The target is 4-hydroxy-4-methyl-2-oxoglutarate aldolase from Pseudomonadota.

Target sequence: MKNSEGNFRAETPAVRRATGASDPEPAISCADIYDTFHAELGVCSLQFRSLGKREAFFGPAETVATFEDHTPVLKCVSAVGNGRVLVVDGRGSLTTGVMGDRLAEMARMNGWAGVVINGAVRDSAAIDAMAFGVKALGATARRSWQASSGRFGGQLRFGDITIDRGDWIYADRDAVLVSRSELDMTLVKGAAVAE

Starting nanobody (VHH), numbered sequentially along the chain: QVQLVESGGGVVQPGRSLRLSCAASGFTDITLAMGWYRQAPGKQRELVASIDVDSGTTNYADSVKGRFTISRDNSKNTMYLQMNSLKPEDTAVYYCARFTLDSSNGYEFRPYWGQGTQVTVSS

The predicted pose of the binder on its target:
């Protein structure tokens, strides 16, 4: 008899990453994560609006840079997400949305854990109704009528943080945090308070 | 007229294999990606596997990685899903999809879906 179909762990599991559209929202607190791991974290200084029913999410980053053009974002979310967080550097533009409800639904169906956008969305009410999470700076009606090539998988720099592909993103209603590696979340919850 | 037609579904025992096919016709838009999705009873539709059209890079949901293989034959405009080591939890309606941009309308996103083919894995 072999019990190797799943990983086994000696430690008590704390928090599961949301890896599919039907997974429950992770129970994380960015403030608590910061209190434990601040020396290893970047804290994004931008003030994000949380859209969608999932206000908290985390996972390894996929990166894309685009300027007022949704088509590079569509290309990313059309791939299998496998619990990654898509980080979109839209150069902070609030003039033209780079993700609307159809792209957010695609990201949800394709197993992305969430999306963080240095820029704007469209169709915010429709996104809010989804079992999904998007962080964005604002919303607008305008979309691109032209396509561009975008830049995929590169380093992003905004909000006083640097994000490489494969970095770990932790987000909740209050914050977006970046770590070079996956954090041991068992250190955040269940910790003994006896001294 | 745009069509995606799936075939190859059926009823099989656990551990067996099936090969699904998706024949495409009538597409004039820019295709960015193509893939297979599935929907089990009472569940939402989920991505199984995809191909990035430009790079040819394939991607798989973790639940099928190592068991399923997506491929395409551009000369026949046909996409395939080879499903090996099938499990009861693979039971679903399988849909092929293409995701396009309509260049004549400002690169509007256009998803296209096939009718679906049933795959049932039961002992």
């Amino acid at each position: 008899m072999k019990n190797s179909e799943g990983n086994f762990r000696a430690e008590t599991p704390a928090v599961r990453r949301a890896t599919g559209a039907s997974d429950p929202e992770p129970a994380i607190s960015c403030a608590d994560i910061y209190d434990t791991f601040h020396a290893e974290l970047g804290v994004c200084s931008l003030q994000f609006r949380s859209l969608g029913k999932r206000e908290a999410f985390f996972g390894p980053a996929e990166t894309v840079a685009t300027f007022e053009d949704h088509t590079p974002v569509l290309k990313c979310v059309s791939a299998v997400g496998n619990g990654r967080v898509l980080v979109v550097d839209g150069r902070g533009s609030l003039t033209t949305g780079v993700m609307g409800d159809r792209l957010a639904e695609m990201a949800r169906m394709n197993g992305w854990a969430g999306v963080v956008i240095n820029g704007a969305v469209r169709d915010s009410a429709a996104i809010d109704a989804m079992a999904f999470g998007v962080k964005a700076l604002g919303a607008t009606a305008r979309r691109s009528w032209q396509a561009s090539s975008g830049r995929f998988g590169g380093q992003l720099r905004f909000g006083d943080i640097t994000i490489d592909r494969g970095d770990w993103i932790y987000a909740d209603r209050d914050a977006v945090l970046v770590s070079r590696s996956e954090l041991d979340m068992t250190l955040v919850k269940g910790a003994a308070v006896a001294e | 007229q745009v069509q995606l037609v799936e075939s190859g579904g059926g009823v099989v025992q656990p551990g067996r294999s099936l090969r699904l096919s998706c024949a495409a016709s009538g597409f004039t838009d820019i295709t960015l990606a193509m893939g297979w999705y599935r929907q089990a009873p009472g569940k939402q539709r989920e991505l199984v596997a995809s191909i990035d059209v430009d790079s040819g890079t394939t991607n798989y949901a973790d639940s099928v990685k190592g068991r399923f293989t997506i491929s395409r034959d551009n000369s026949k405009n046909t996409m395939y899903l080879q499903m090996n080591s099938l499990k009861p939890e693979d039971t679903a309606v399988y849909y092929c999809a293409r995701f396009t941009l309509d260049s004549s309308n400002g690169y509007e996103f256009r998803p296209y879906w096939g009718q679906g083919t049933q795959v049932t894995v039961s002992s």

All structures and binding effects here are model predictions, and experiments might show something different.

## Variant 1: D52Y+L101F

In the binder, D52 in CDR2 forms a salt bridge with target K75, and L101 in CDR3 rests against target T71 and L74. With both made aromatic, computed binding goes down, and the starting design remains the running best. F101 keeps the leucine's partners and Y52 lies against K75, but both the D52 salt bridge and that of neighboring binder D54 disappear. Lost charge pairing is a plausible cause, though the two mutations are not separated.

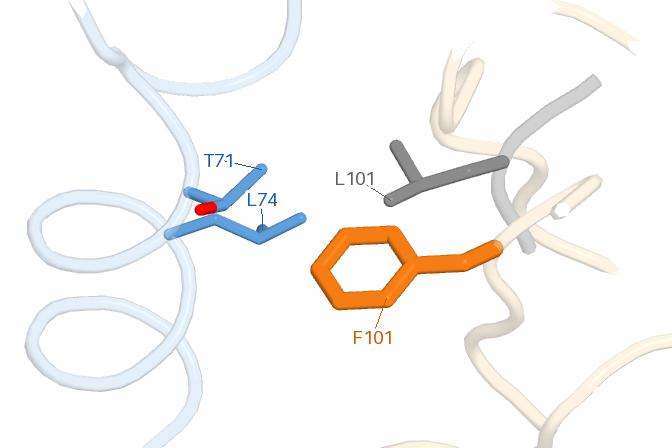
L101F beside target T71 and L74, with the old side chain in gray, the new one in orange and target residues in blue. Each close-up shows one of several predicted models, with close polar atoms joined by dashes; only those that persist from model to model count as bonds in the text.

## Variant 2: N105G

N105 in CDR3 hydrogen-bonds through its backbone to target R143. Removing its side chain is predicted to be tolerated, and the running best stays. G105 loses that bond and only grazes target W145, which suggests that the asparagine contributes little.

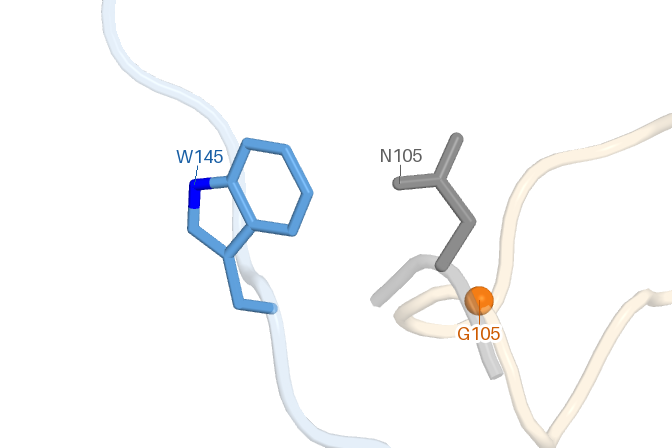
N105G next to target W145.

## Variant 3: S50E

S50 in CDR2 sits lightly against target S78, A79 and V80. With glutamate here, the modelled interface deteriorates sharply, and the mutation is dropped. E50 contacts A79 and V80, hydrogen-bonds to the V80 backbone and, like binder D52, gains a salt bridge to target R9. These added contacts do not explain the loss, which may reflect the cost of burying a longer, charged side chain.

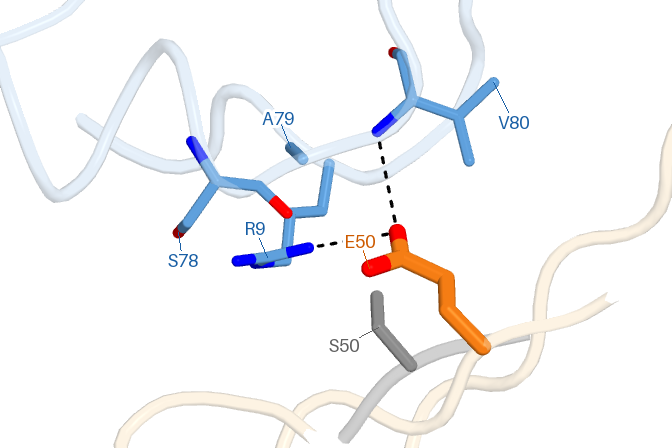
S50E among target R9, S78, A79 and V80.

## Variant 4: S50R+G106D

The same serine, near target S78 to V80, becomes arginine, while CDR3 G106, whose backbone bonds to target R143, becomes aspartate. The pair is predicted to bind worse and is not kept. R50 hydrogen-bonds to S78 and leans on A79, and D106 keeps the backbone bond while reaching target W145. Crowding at position 50 would fit both this result and S50E, but the aspartate could also be responsible.

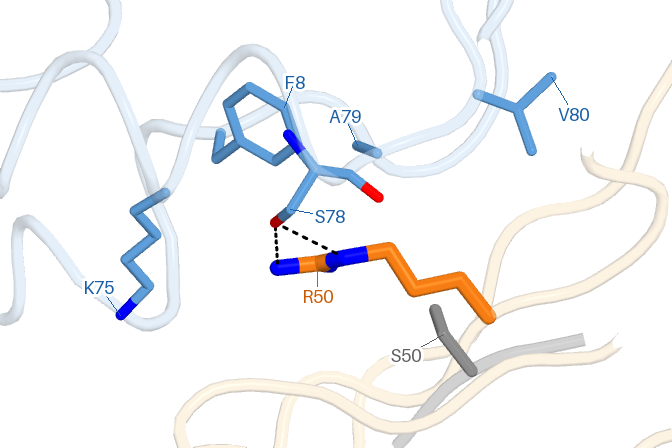
S50R with target F8, K75, S78, A79 and V80.

## Variant 5: L32W

L32 in CDR1 contacts L74 on a target helix. When it becomes tryptophan, the modelled interaction gets stronger, making this the running best. W32 covers target L74 and K75 and hydrogen-bonds to target S78. Elsewhere, binder R45 gains contact with target M109, and binder L101 leaves target T71. The indole probably suits this helix by offering a broad nonpolar face together with a hydrogen-bond donor.

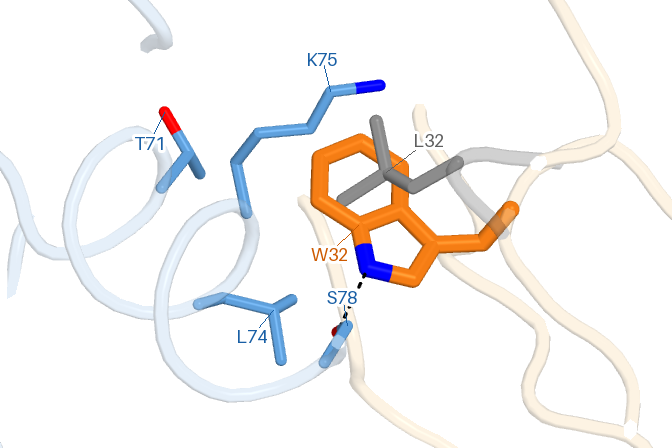
L32W against target T71, L74, K75 and S78.

## Variant 6: S50I+G106A

Isoleucine replaces binder S50, which brushes target S78 and V80, and alanine replaces binder G106, the backbone partner of target R143. Computed binding falls far below that of the running best. I50 makes only faint contacts, A106 keeps the backbone bond and meets target W145, and binder D52 loses its salt bridge to target K75. A branched side chain at 50 may shift CDR2, although neither mutation is tested alone.

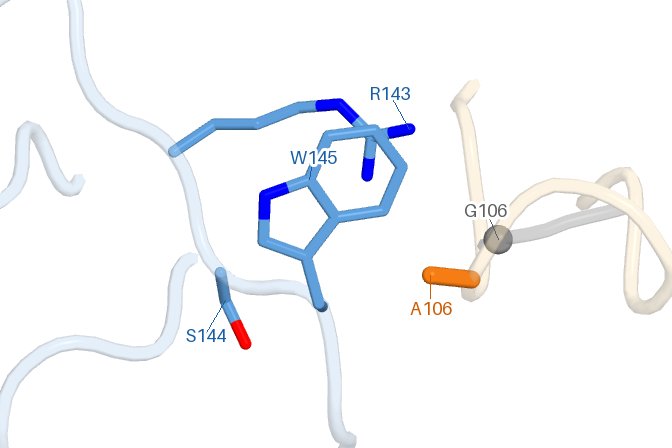
G106A beside target R143, S144 and W145.

## Variant 7: D54Y

In the running best, D54 in CDR2 makes only marginal contact with target K75. A tyrosine in its place is predicted to be damaging, so the aspartate stays. Y54 engages K75 no more closely, and the salt bridge from binder D52 to that lysine is lost. The two aspartates may work together as an acidic patch facing the lysine.

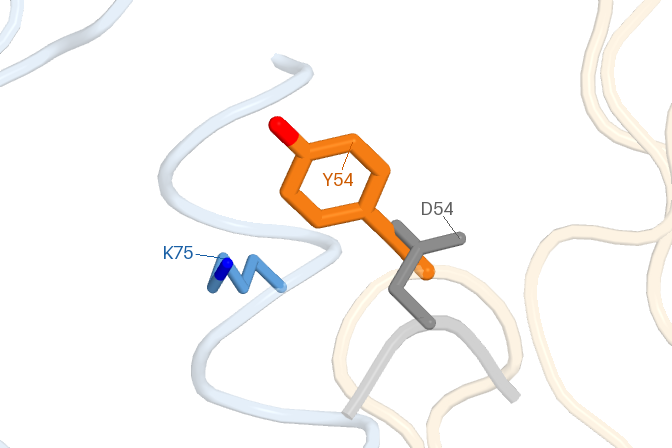
D54Y near target K75.

## Variant 8: P111L

P111, late in CDR3, lies against target R102. Changing it to leucine improves the modelled interface, and the running best now carries L32W+P111L. L111 itself only skims target M109, so the gain seems indirect. Binder L47 now meets target A79, binder F99 meets target S78, and binder S50 bonds to the target V80 backbone, while framework Q44 and R45 release target R108 and M109. Removing proline's backbone constraint may let the binder settle differently.

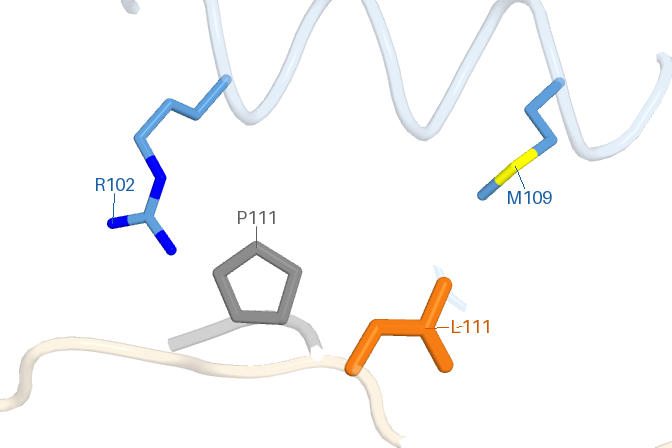
P111L with target R102 and M109.

## Variant 9: Y107N

Y107 in CDR3 lies along target loop residues W145, Q146 and A147. Asparagine leaves computed binding about level and is not carried forward. N107 keeps only glancing contact with that loop and target H70. Binder Q44 regains its bond to target R108, while binder S50 loses its bond to target V80. The aromatic ring appears dispensable.

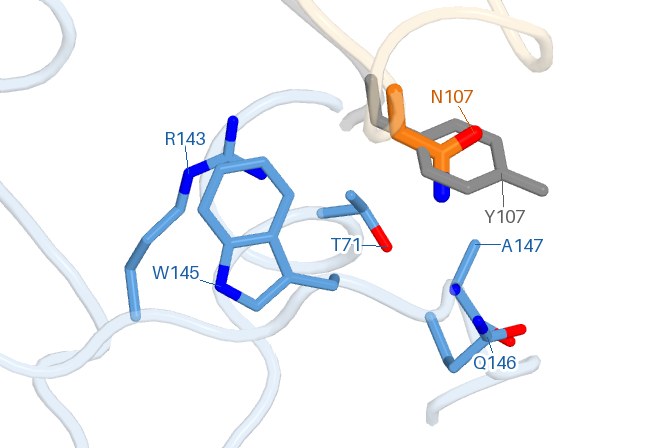
Y107N near target T71, R143, W145, Q146 and A147.

## Variant 10: D52G

Binder D52, salt-bridged to target K75 in the running best, becomes glycine. The modelled interaction gets much weaker, so D52 is retained. G52 has no stable contact with the target, and the bond from binder S50 to target V80 also goes. This single mutation points to the value of the carboxylate, though glycine may also loosen CDR2.

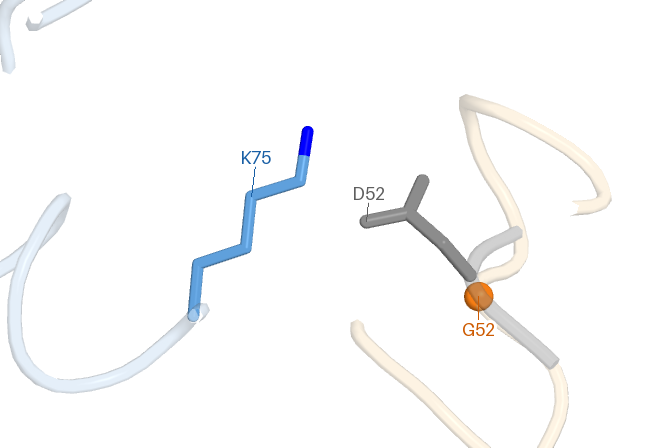
D52G opposite target K75.

## Variant 11: G106L+Y107W

Adjacent CDR3 residues both grow larger: G106, bonded through its backbone to target R143, and Y107, which lines target W145 to A147. The modelled interface is about as good as before, and the running best holds. L106 makes no lasting contact, W107 turns to target H70 and R143, and binder N105 picks up a hydrogen bond to R143. This stretch seems able to trade one set of contacts for another.

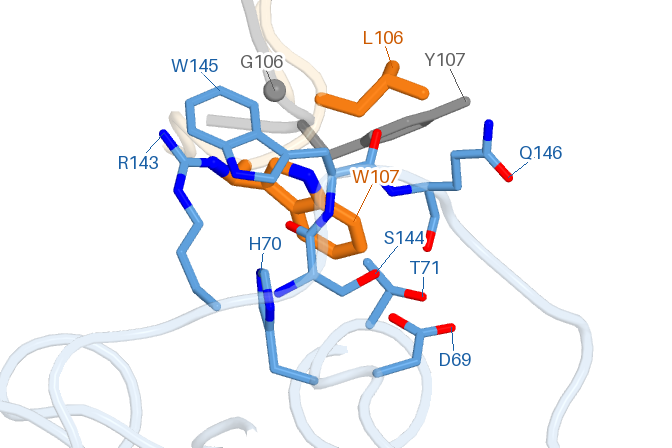
G106L+Y107W with target residues including H70, R143, W145 and Q146.

## Variant 12: E108D

E108 in CDR3 forms a salt bridge with target R102. Shortening it to aspartate is predicted to be tolerated without a gain, so glutamate stays. D108 preserves the bridge, although binder S50 loses its bond to target V80 and binder L101 leaves target L74. Charge probably matters more here than reach.

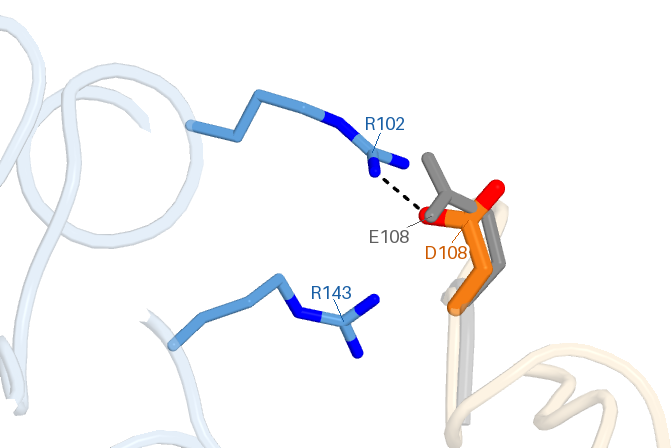
E108D beside target R102 and R143.

## Variant 13: W32L+N59V

W32 in CDR1, now resting only on target L74, returns to leucine, and N59 in CDR2, against target V80, becomes valine. Computed binding goes up, and the running best becomes N59V+P111L. Both positions keep their partners, while binder S50 gains contact with target A79 and binder L101 regains target T71. A hydrogen bond from binder D62 to target N82 is lost. Valine is a reasonable nonpolar match for V80, and tryptophan may have lost its advantage along with its extra contacts, but the gain can be assigned only to the pair.

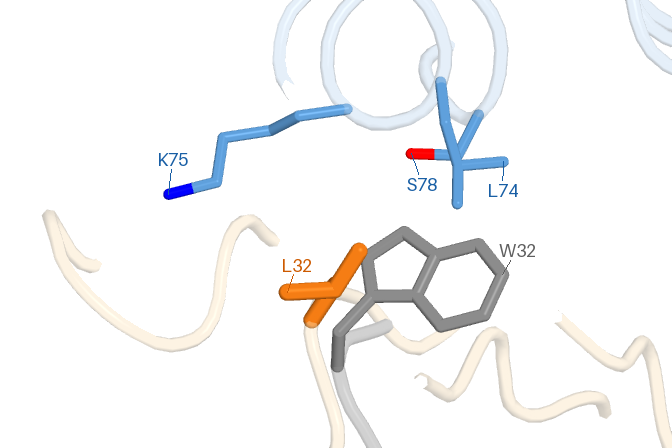
W32L against target L74, K75 and S78.

## Variant 14: D52S

Binder D52 now only grazes target K75, whose salt bridge is with binder D54. With serine at 52, the design is predicted to bind far worse and is set aside. No reliable bound arrangement emerges, so there are no new contacts to interpret. The light contact of D52 does not explain such a loss; its charge or its support of the CDR2 shape may be what counts.

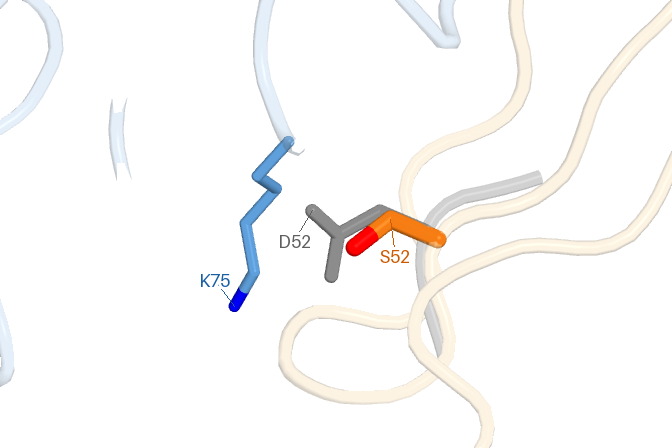
D52S near target K75, with the variant laid onto the earlier design's pose.

## Variant 15: Y107W

Binder Y107, currently against target Q146 and A147, becomes tryptophan, this time alone. Computed binding is essentially unchanged, and the running best keeps its tyrosine. W107 holds both contacts and adds target W145. Taken with Y107N, this suggests that covering more or less of this target loop makes little difference.

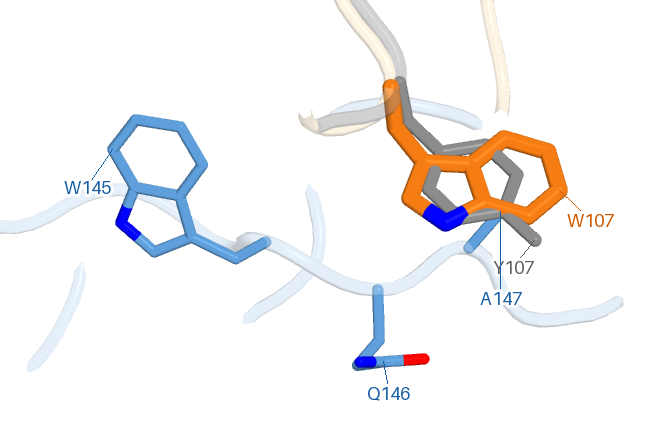
Y107W along target W145, Q146 and A147.

## Variant 16: D52M+E108R

Methionine replaces binder D52, at the edge of target K75, and arginine replaces binder E108, which now pairs with target R102 and R143. The modelled interface deteriorates severely, and neither mutation is kept. The binder cannot be placed on the target with any certainty. An arginine facing arginines is likely to be repelled, but losing D52 is already very costly in single mutants, so the share due to E108R is unknown.

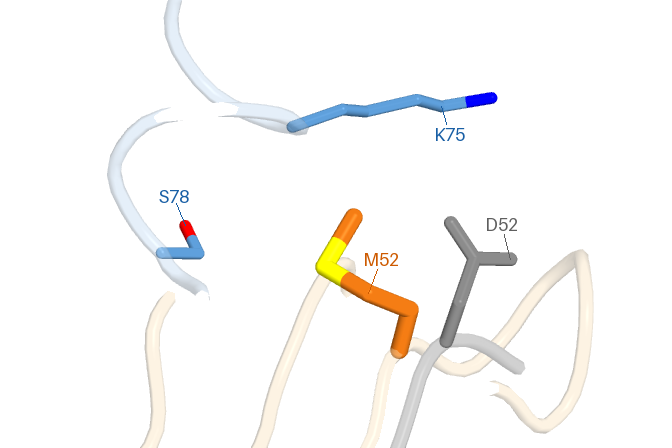
D52M with target K75 and S78.

## Variant 17: S50E

Binder S50 now sits against target A79 and hydrogen-bonds to the target V80 backbone. In this setting, glutamate is again predicted to be highly damaging, and serine remains. This time the complex has no dependable geometry. A large loss in two backgrounds supports the idea that the site has little room for a long, charged side chain.

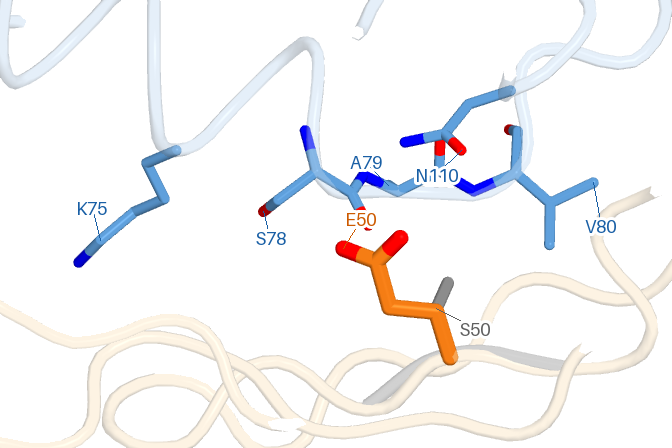
S50E near target K75, S78, A79, V80 and N110, with the variant laid onto the earlier design's pose.

## Variant 18: V59H+L101Y

V59 in CDR2 contacts target V80, and L101 in CDR3 contacts target T71 and L74. With polar rings at both positions, the modelled interaction gets weaker, leaving the running best in place. H59 spans target A79 and V80 while binder S50 loses contact with A79, and Y101 retains only a faint touch on L74. Poorer packing on the helix or crowding near S50 could each contribute.

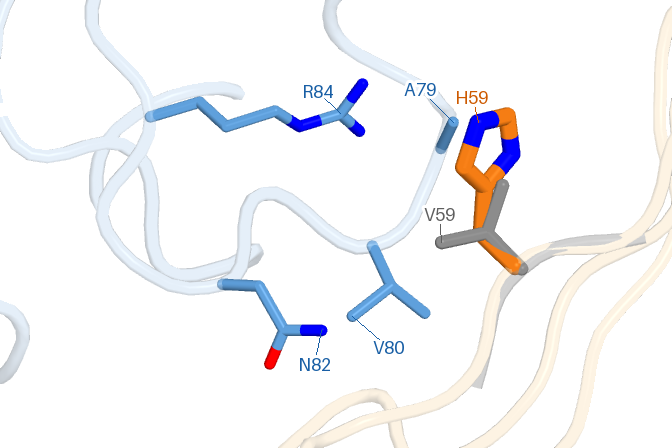
V59H among target A79, V80, N82 and R84.

## Overall best

The best design is variant 13, which differs from the start by N59V+P111L. It is predicted to bind far better than the start, and its interface is modelled with confidence.

Final sequence: QVQLVESGGGVVQPGRSLRLSCAASGFTDITLAMGWYRQAPGKQRELVASIDVDSGTTVYADSVKGRFTISRDNSKNTMYLQMNSLKPEDTAVYYCARFTLDSSNGYEFRLYWGQGTQVTVSS

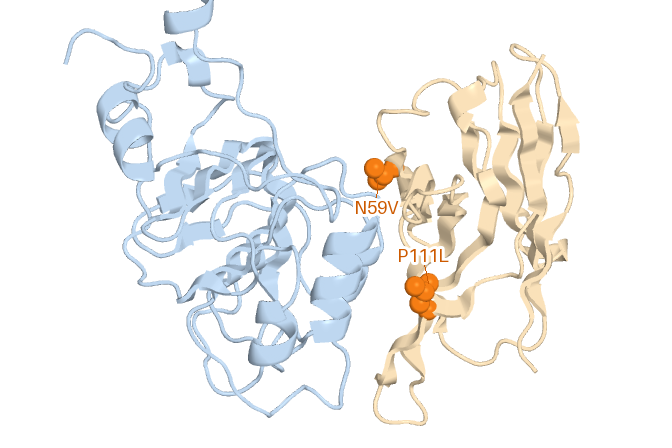
The whole final complex, with the target in pale blue, the binder in pale orange and the side chains that differ from the start as orange spheres.

## What the target wants

The predictions favor a nonpolar center laid across the target's helices. Binder L32 and L101 cover target L74, binder F99 meets target S78 and M106, and binder F109 contacts target L74, R102, L103 and M106. Framework Y37, L47 and W113 extend this surface over target A79, V80, M109 and N110, and the backbone of binder Y60 and D62 bonds to target N82. The phenylalanines and framework residues are never mutated, so their roles rest on modelled contacts alone.

Around that center, the predictions favor acidic side chains opposite the target's basic ones: binder D52 and D54 near target K75, and glutamate or aspartate at binder 108 against target R102. Beside target A79 and V80, they favor a small serine at binder 50, with valine at 59 as part of the best combination. Leucine is preferred to proline at binder 111, probably for its effect on the loop. Either leucine or tryptophan can serve at 32, depending on the background, and positions 105 to 107 accept several substitutions without gain.

The clearest things to avoid are replacing D52 and enlarging S50, since every variant that does either is predicted to bind worse. Tyrosine at 54 is also disfavored, and aromatic residues at 101 are suspect, though seen only in paired mutations. Extra contacts alone do not ensure better computed binding to this target.